User: What surface does the binder cover? The target is a DUF5615 domain-containing protein from Geodermatophilaceae, possibly a single domain of it, and the binder is a nanobody.

Target: MKLLLDEMIGPRVAQELRSRGFDAIAVAERADFRAVPDDAVLDLARVDGRVVVTVNVGDFVRLHQRSLTEGRQHSGIVMVTGQAFPQNRGFIGALVTALTAAAETSSLPGPGEIVYLRSASD

Starting nanobody: EVQLVESGGGLVQPGGSLRLSCTASGMTGSILLMGWYRQAPGNQRELAATIYVNGYAKYADSVKGRFTISRDKNTVYLQMNSLKPEDTAVYYCHLYLSIRGGPSPDYWGQGTQVTVSS

Folding the sequences together gives this model.
């Protein structure tokens, strides 16, 4: 299972996921990934077989809807809402825990699917 | 074995042009992106330009409008126009592969010297 974390999710989340044995890359970690338009990020993730993890729900919902219209299937998108994951001191820990749990329970999205990530405490 | 063969560097006067090329071979995966990094003496290697699998091209601010990156299959090109002395550096071809079922590796060329001097 391979993840690509959107630019607004810091590199520490990717580092923690990698320490747990997951193949995770954050856009923010690489000069060649930073400041790339979201549609290019989604295409890059699709070719690399990565599920995108994003806090930018609105933009990626629009891109998902566009993919349905154009018939170009992405490799999956995980939506991280501020309601489920407030960006406070616990954000990194909560996100890493929830992504790990989703991976272990096979709850991550398949091709062309979107999933709204649930907090592990819920 | 992945190999990157670079060419096109050299010595040129300010305002001149050079065209770099880099051909990748021996890949066991799909090219996700190719590009050029550069390193001047005493500096860290920095991104100059990258071209992505979907055709999007990204440039460092310092080269925008003067450099154009393009790709034809396994070959990436960097057209460098209006060259300035501050463009003097070793330019390294970069390749990022998508490998099914594994980590996506980076590969680097040996580097080609570009010198802009009167």
């Amino acid at each position: 299972m391979k993840l690509l974390l959107d630019e607004m999710i810091g590199p520490r989340v990717a580092q923690e996921l990698r320490s747990r044995g997951f193949d995770a890359i954050a856009v923010a970690e690489r000069a060649d990934f930073r400041a790339v338009p979201d549609d290019a990020v989604l295409d890059l993730a699709r070719v690399d077989g990565r599920v995108v993890v994003t806090v930018n729900v609105g933009d990626f919902v629009r891109l998902h809807q566009r993919s349905l219209t154009e018939g170009r299937q992405h490799s999956g998108i995980v939506m991280v809402t501020g309601q489920a994951f407030p960006q406070n001191r616990g954000f990194i820990g909560a996100l890493v825990t929830a992504l790990t749990a989703a991976a272990e329970t096979s709850s991550l999205p398949g091709p062309g699917e979107i999933v709204y990530l649930r907090s592990a405490s819920d | 074995e992945v190999q990157l063969v670079e060419s096109g560097g050299g010595l040129v006067q300010p305002g001149g042009s050079l065209r770099l090329s880099c051909t990748a071979s021996g890949m066991t995966g799909s090219i996700l992106l190719m590009g050029w990094y550069r390193q001047a003496p005493g500096n860290q290697r920095e991104l100059a330009a990258t071209i992505y699998v979907n055709g999007y091209a990204k440039y460092a601010d310092s080269v925008k409008g003067r450099f154009t990156i393009s790709r034809d299959k396994n070959t990436v090109y960097l057209q460098m126009n209006s060259l300035k002395p501050e463009d003097t550096a070793v330019y390294y071809c970069h390749l990022y592969l998508s490998i099914r079922g594994g980590p996506s590796p980076d590969y680097w060329g040996q580097g080609t010297q570009v010198t802009v001097s009167s």

Reply: It covers a helix bearing the target's Ala40, Asp43, Leu44, Val47 and Asp48, the preceding loop from Arg30 to Pro37, and a neighbouring strand at Lys2. Numbering is sequential along each chain, with no antibody scheme. All structures and outcomes here are computed, with each edit's effect inferred from a predicted complex and never measured. Each round is compared with the template, the best design so far.

User: Does binding survive changing the binder's tyrosine 52 to arginine?

Reply: No, it is predicted to weaken sharply. In CDR2, Tyr52 hydrogen-bonds to the backbone of the target's Asp32 and rests against that residue, Val36 and Leu44. Arginine yields no reliable pose, perhaps because a charge sits badly on this largely hydrophobic patch.

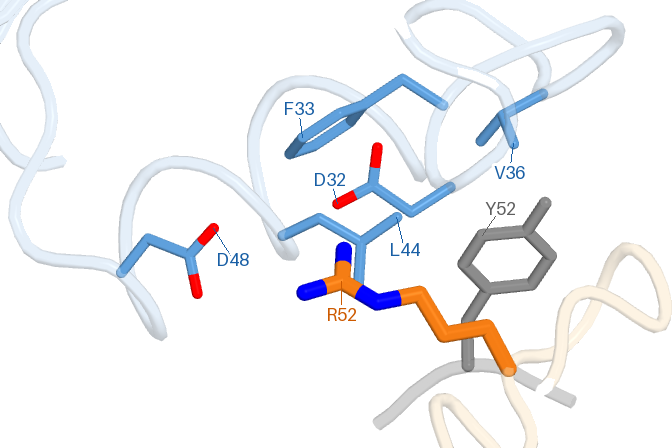
Tyrosine 52 to arginine near the target's Asp32, Val36 and Leu44, with the old side chain gray, the new one orange and target residues blue. These views use one predicted model apiece and draw its polar contacts as dashes; the description keeps to bonds found in a majority of the models.

User: True or false: with tyrosine 56 to glutamate, the binder no longer binds as well as the template.

Reply: False; predicted binding is about as good, and the template stays. Tyr56, in CDR2, lies on the target's Val36, Pro37 and Ala40, whereas glutamate makes no lasting contact. Other CDR2 contacts loosen too, but the binder's Tyr96 gains a hydrogen bond to the target's Asp48, which may compensate.

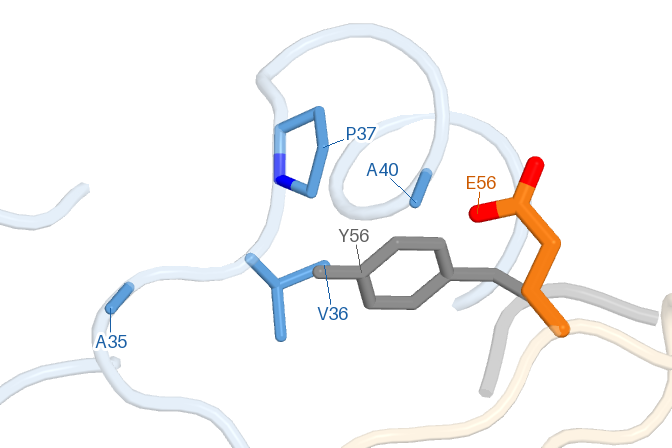
Tyrosine 56 to glutamate, with the target's Val36, Pro37 and Ala40.

User: How does tyrosine 96 to lysine compare with the template in affinity?

Reply: It falls far short in the prediction. Tyr96, in CDR3, nestles against the target's Arg30 and Phe33. With lysine, the complex cannot be modelled confidently. Losing the ring and bringing a positive charge toward Arg30 could both contribute.

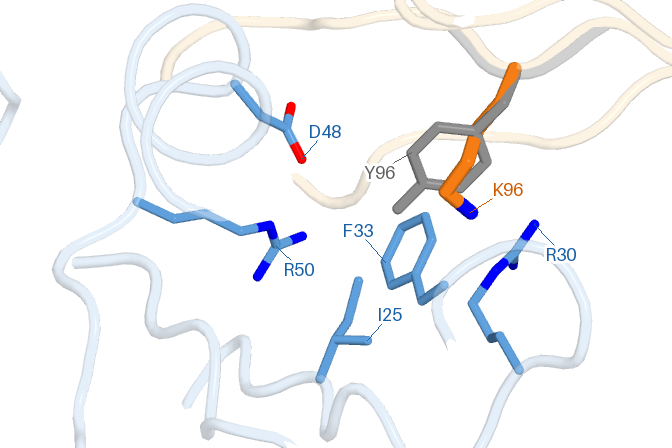
Tyrosine 96 to lysine, overlaid on the template's pose, with the target's Arg30 and Phe33.

User: Is the tyrosine 52 to aspartate version a better binder?

Reply: No, it is predicted to be a much poorer one. The tyrosine's contacts with the target's Asp32, Val36 and Leu44 again give way to an uncertain pose. Since both charges fare badly, the site probably wants a nonpolar surface.

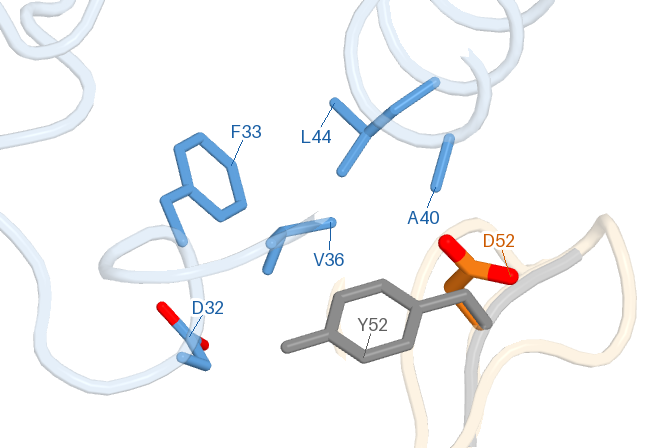
Tyrosine 52 to aspartate, overlaid on the template's pose, with the target's Asp32, Val36 and Leu44.

User: Is binding worse or better with serine 30 to aspartate?

Reply: Better, as modelled, so this edit enters the template. The CDR1 serine has no persistent contact, while aspartate leans on the target's Val47. That adds a little packing, though an acid touching a valine hardly explains the gain.

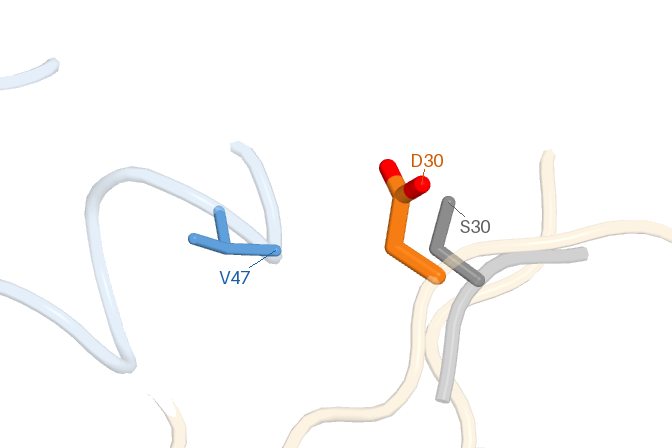
Serine 30 to aspartate, with the target's Val47.

User: Does binding come through serine 104 to leucine intact?

Reply: No, the predicted loss is large. Ser104, in CDR3, hydrogen-bonds to the target's Asp48; leucine cannot, and only grazes the target's Arg30. A small polar group seems to suit this charged corner better than a bulky hydrocarbon.

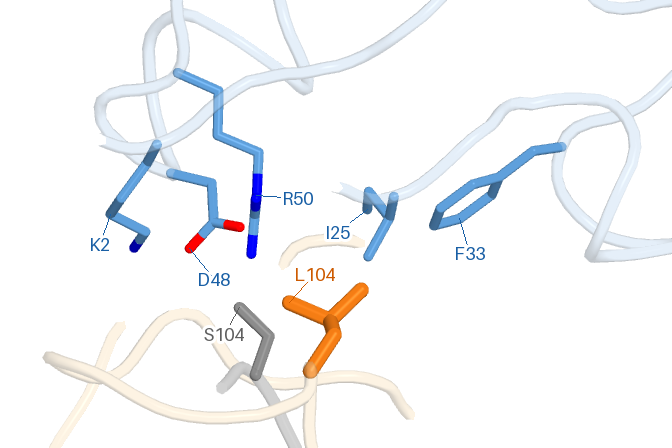
Serine 104 to leucine, with the target's Lys2, Asp48 and Arg50.

User: True or false: with leucine 32 to threonine plus serine 98 to aspartate, the binder falls behind the template.

Reply: True, it is expected to bind far less well. In CDR1, Leu32 spans the target's Leu44, Val47 and Asp48, but threonine reaches only Leu44. In CDR3, Asp98 gains a salt bridge to the target's Lys2, yet replaces serine's hydrogen bond to Asp48 with two negative charges close together. Lost packing, repulsion or both could be responsible.

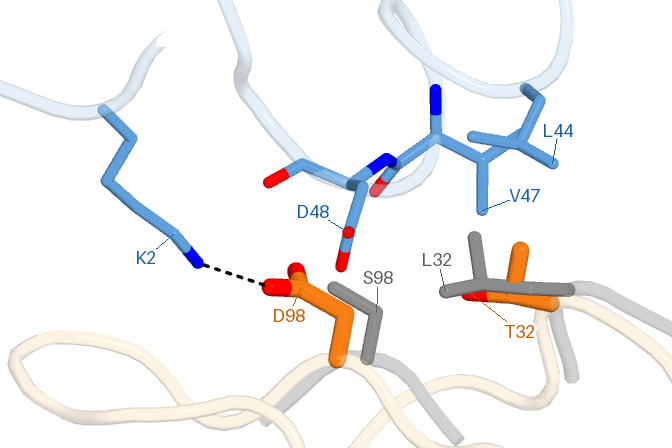
Leucine 32 to threonine and serine 98 to aspartate, with the target's Lys2, Leu44, Val47 and Asp48.

User: How does tyrosine 56 to glycine measure up?

Reply: It falls short of the template's predicted affinity. The ring's packing against the target's Val36, Pro37 and Ala40 disappears, and the binder's Asp30 leaves the target's Val47. Glutamate gives up the same ring contacts without a penalty, so those alone cannot explain this. Glycine may also make CDR2 too flexible.

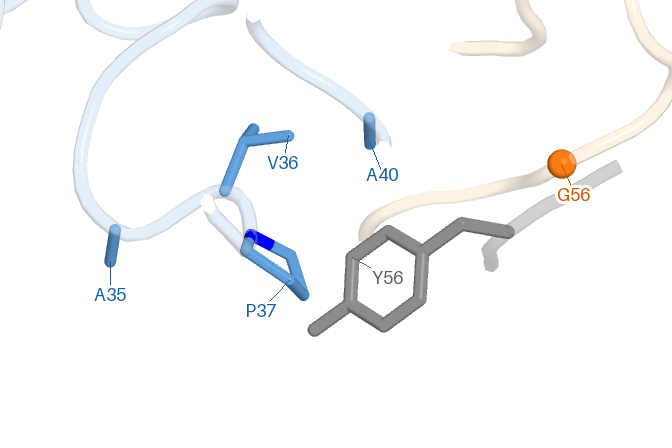
Tyrosine 56 to glycine, with the target's Val36, Pro37 and Ala40.

User: Does lysine 58 to aspartate make a better binder?

Reply: No, a far poorer one by prediction. Lys58, in CDR2, hydrogen-bonds to the backbone of the target's Ala31 and Arg34. Aspartate is shorter, cannot donate to backbone carbonyls and merely rests against the target's Ala35, so the loop probably loses an anchor.

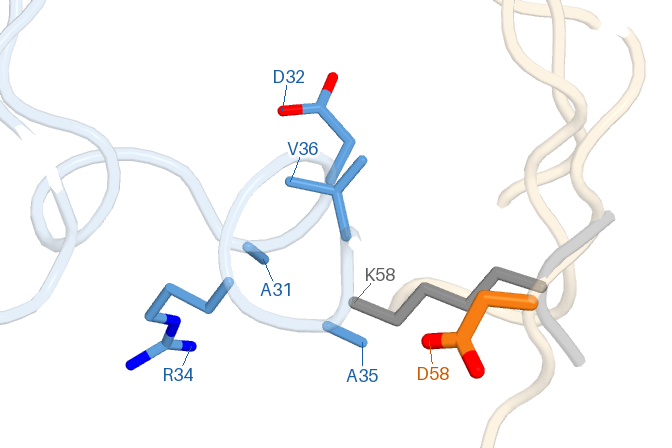
Lysine 58 to aspartate, with the target's Ala31, Arg34 and Ala35.

User: Is binding worse or better with aspartate 106 to serine?

Reply: Much worse, the prediction says. Asp106, in CDR3, forms a salt bridge with the target's Arg30, and serine holds no contact. The aspartate also lies near the target's like-charged Asp32, but the bridge apparently outweighs that repulsion.

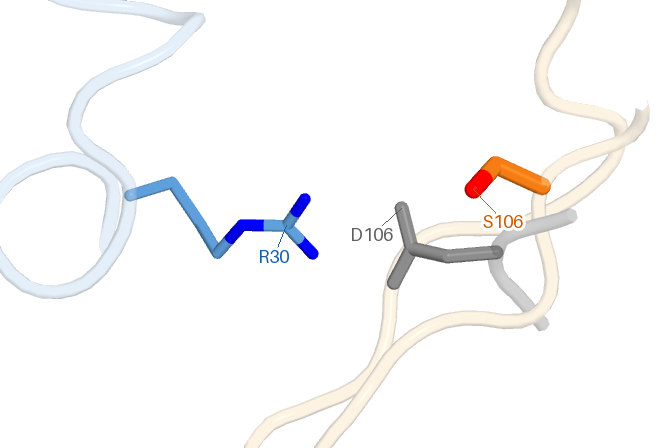
Aspartate 106 to serine, with the target's Arg30.

User: Does binding survive glycine 102 to asparagine intact?

Reply: No, modelled binding weakens. In this template, Gly102 of CDR3 only brushes the target's Lys2 and Asp23, and asparagine keeps neither contact. So small a loss explains little; the loop may favor a backbone shape that glycine adopts more easily.

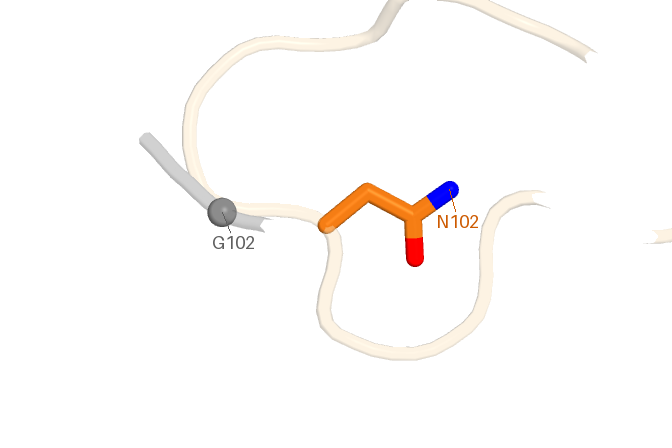
Glycine 102 to asparagine, with no target residue near enough to draw.

User: True or false: tyrosine 52 to histidine together with tyrosine 56 to arginine binds less well than the template.

Reply: True, and by a wide predicted margin. Of the tyrosines' target partners, His52 keeps only Leu44 and Arg56 only Ala40, so neither covers Val36. The binder's Tyr37 and Asn54 gain hydrogen bonds to the target's Asp32 and Asp43, seemingly too little to replace the hydrophobic packing. The two edits' effects cannot be separated.

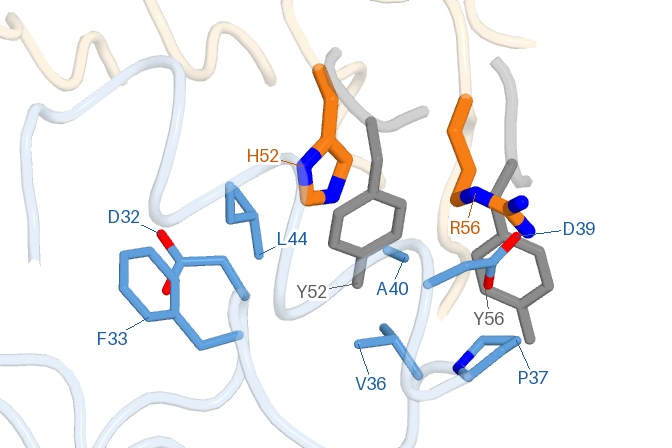
Tyrosine 52 to histidine and tyrosine 56 to arginine, with the target's Val36, Ala40 and Leu44.

User: How does aspartate 106 to asparagine compare in affinity?

Reply: It is predicted to trail the template. Asparagine has nearly the same shape and still hydrogen-bonds to the target's Arg30, but forms no salt bridge. The loss is milder than with serine, suggesting that reach and charge both matter.

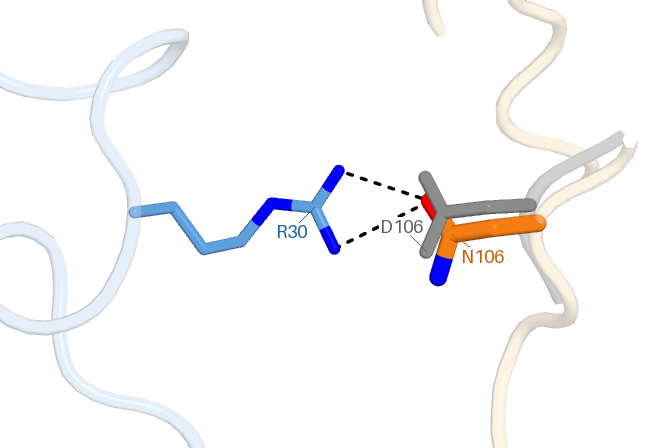
Aspartate 106 to asparagine, with the target's Arg30.

User: Is the tyrosine 52 to leucine version a better binder than the template?

Reply: Yes, it is the better binder in the prediction, and becomes the template. Leucine gives up the hydrogen bond and packing with the target's Asp32 but keeps Val36 and Leu44, while the binder's Thr50 settles against Asp32. Given the results with arginine, aspartate and histidine, hydrophobic fit seems to matter more here than the ring or hydroxyl.

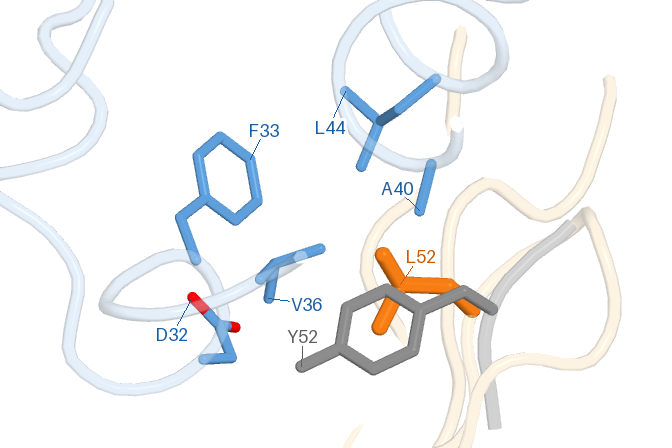
Tyrosine 52 to leucine, with the target's Asp32, Val36 and Leu44.

User: Is binding worse or better with tyrosine 96 to phenylalanine?

Reply: Neither; it is computed to be about the same, and Tyr96 stays. Phenylalanine keeps the packing against the target's Arg30 and Phe33 and adds Ile25. Set beside lysine, this suggests that the ring does the work and the hydroxyl is dispensable.

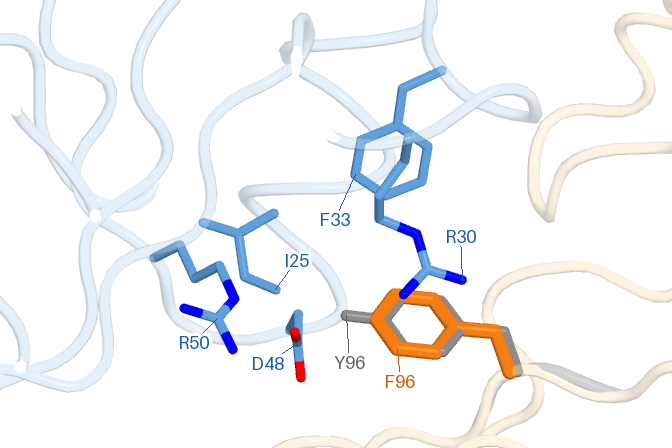
Tyrosine 96 to phenylalanine, with the target's Ile25, Arg30 and Phe33.

User: Does binding survive leucine 33 to serine combined with asparagine 54 to glycine?

Reply: Yes, and it is predicted to improve, so both join the template. In CDR1, the binder's Leu33 lies against the target's Asp32 and Phe33; serine loses Phe33 but hydrogen-bonds to Asp32, a natural partner for a hydroxyl. In CDR2, Asn54 contacts the target's Ala40 and Asp43, while glycine only skims Asp43. The binder's Val53 also takes over the target's Leu44 from Leu52. Either edit, or both, may drive the gain.

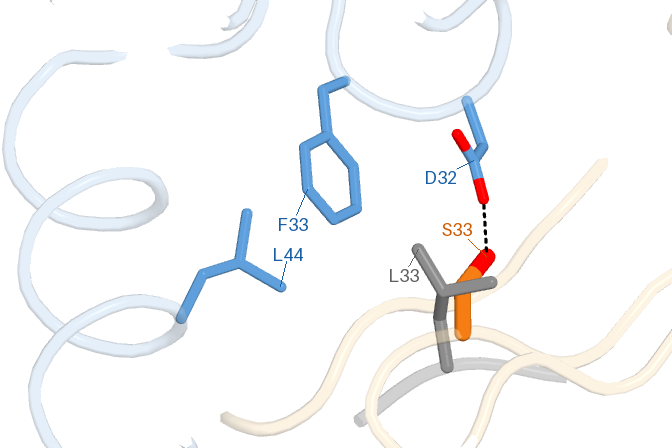
Leucine 33 to serine, with the target's Asp32, Phe33 and Leu44.

User: True or false: with arginine 100 to proline, the binder no longer matches the template.

Reply: False; it is expected to bind about as well, and the template is unchanged. Neither residue makes a sustained contact from this CDR3 position, which probably explains why such different chemistry is tolerated.

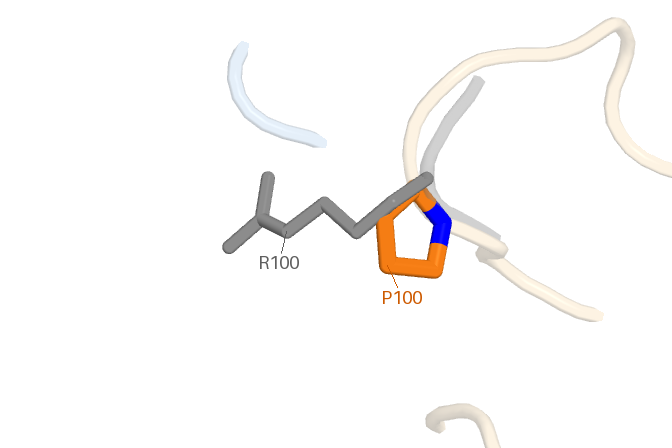
Arginine 100 to proline, with no target residue near enough to draw.

User: How does aspartate 106 to glutamine compare with the template?

Reply: Its predicted affinity falls short. The salt bridge to the target's Arg30 fades to a glancing touch, and the binder's Gly102 and Ser104 gain hydrogen bonds to the target's Lys2 without making up the difference. All three neutral replacements point toward needing the negative charge.

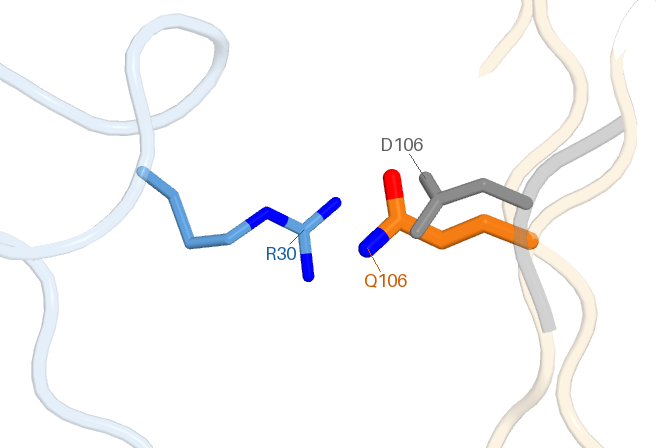
Aspartate 106 to glutamine, with the target's Arg30.

User: Which design is best overall?

Reply: The one carrying serine 30 to aspartate, leucine 33 to serine, tyrosine 52 to leucine and asparagine 54 to glycine. It is predicted to bind far better than the starting nanobody, with a confidently modelled interface.

Final nanobody: EVQLVESGGGLVQPGGSLRLSCTASGMTGDILSMGWYRQAPGNQRELAATILVGGYAKYADSVKGRFTISRDKNTVYLQMNSLKPEDTAVYYCHLYLSIRGGPSPDYWGQGTQVTVSS

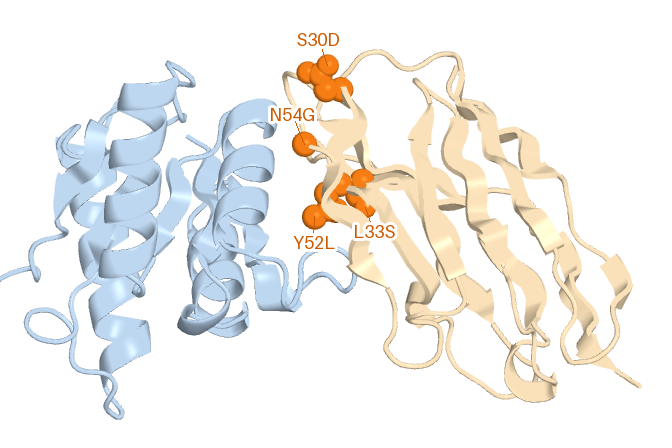
The final complex, with the target pale blue, the binder pale orange and side chains that differ from the start as orange spheres.

User: What does this target want from a binder?

Reply: The predictions favor hydrophobic packing flanked by well-matched polar contacts. The binder's Leu32, Leu52 and Val53 together cover the target's Phe33, Val36, Leu44 and Val47, and an aromatic ring at binder position 96 meets Arg30 and Phe33. Around them, the binder's Asp106 pairs with the target's Arg30, Lys58 holds the target's loop backbone, and small hydroxyl side chains at 98 and 104 suit the target's Asp48. Aspartate is favored at binder position 30, as is Ser33 together with Gly54.

The predictions disfavor charge at binder position 52, lysine at 96, aspartate at 58, leucine at 104, neutral residues at 106 and asparagine at 102. Thr32 with Asp98 and His52 with Arg56 fare badly as pairs. Position 100 accepts proline, and position 56 tolerates glutamate but loses ground with glycine.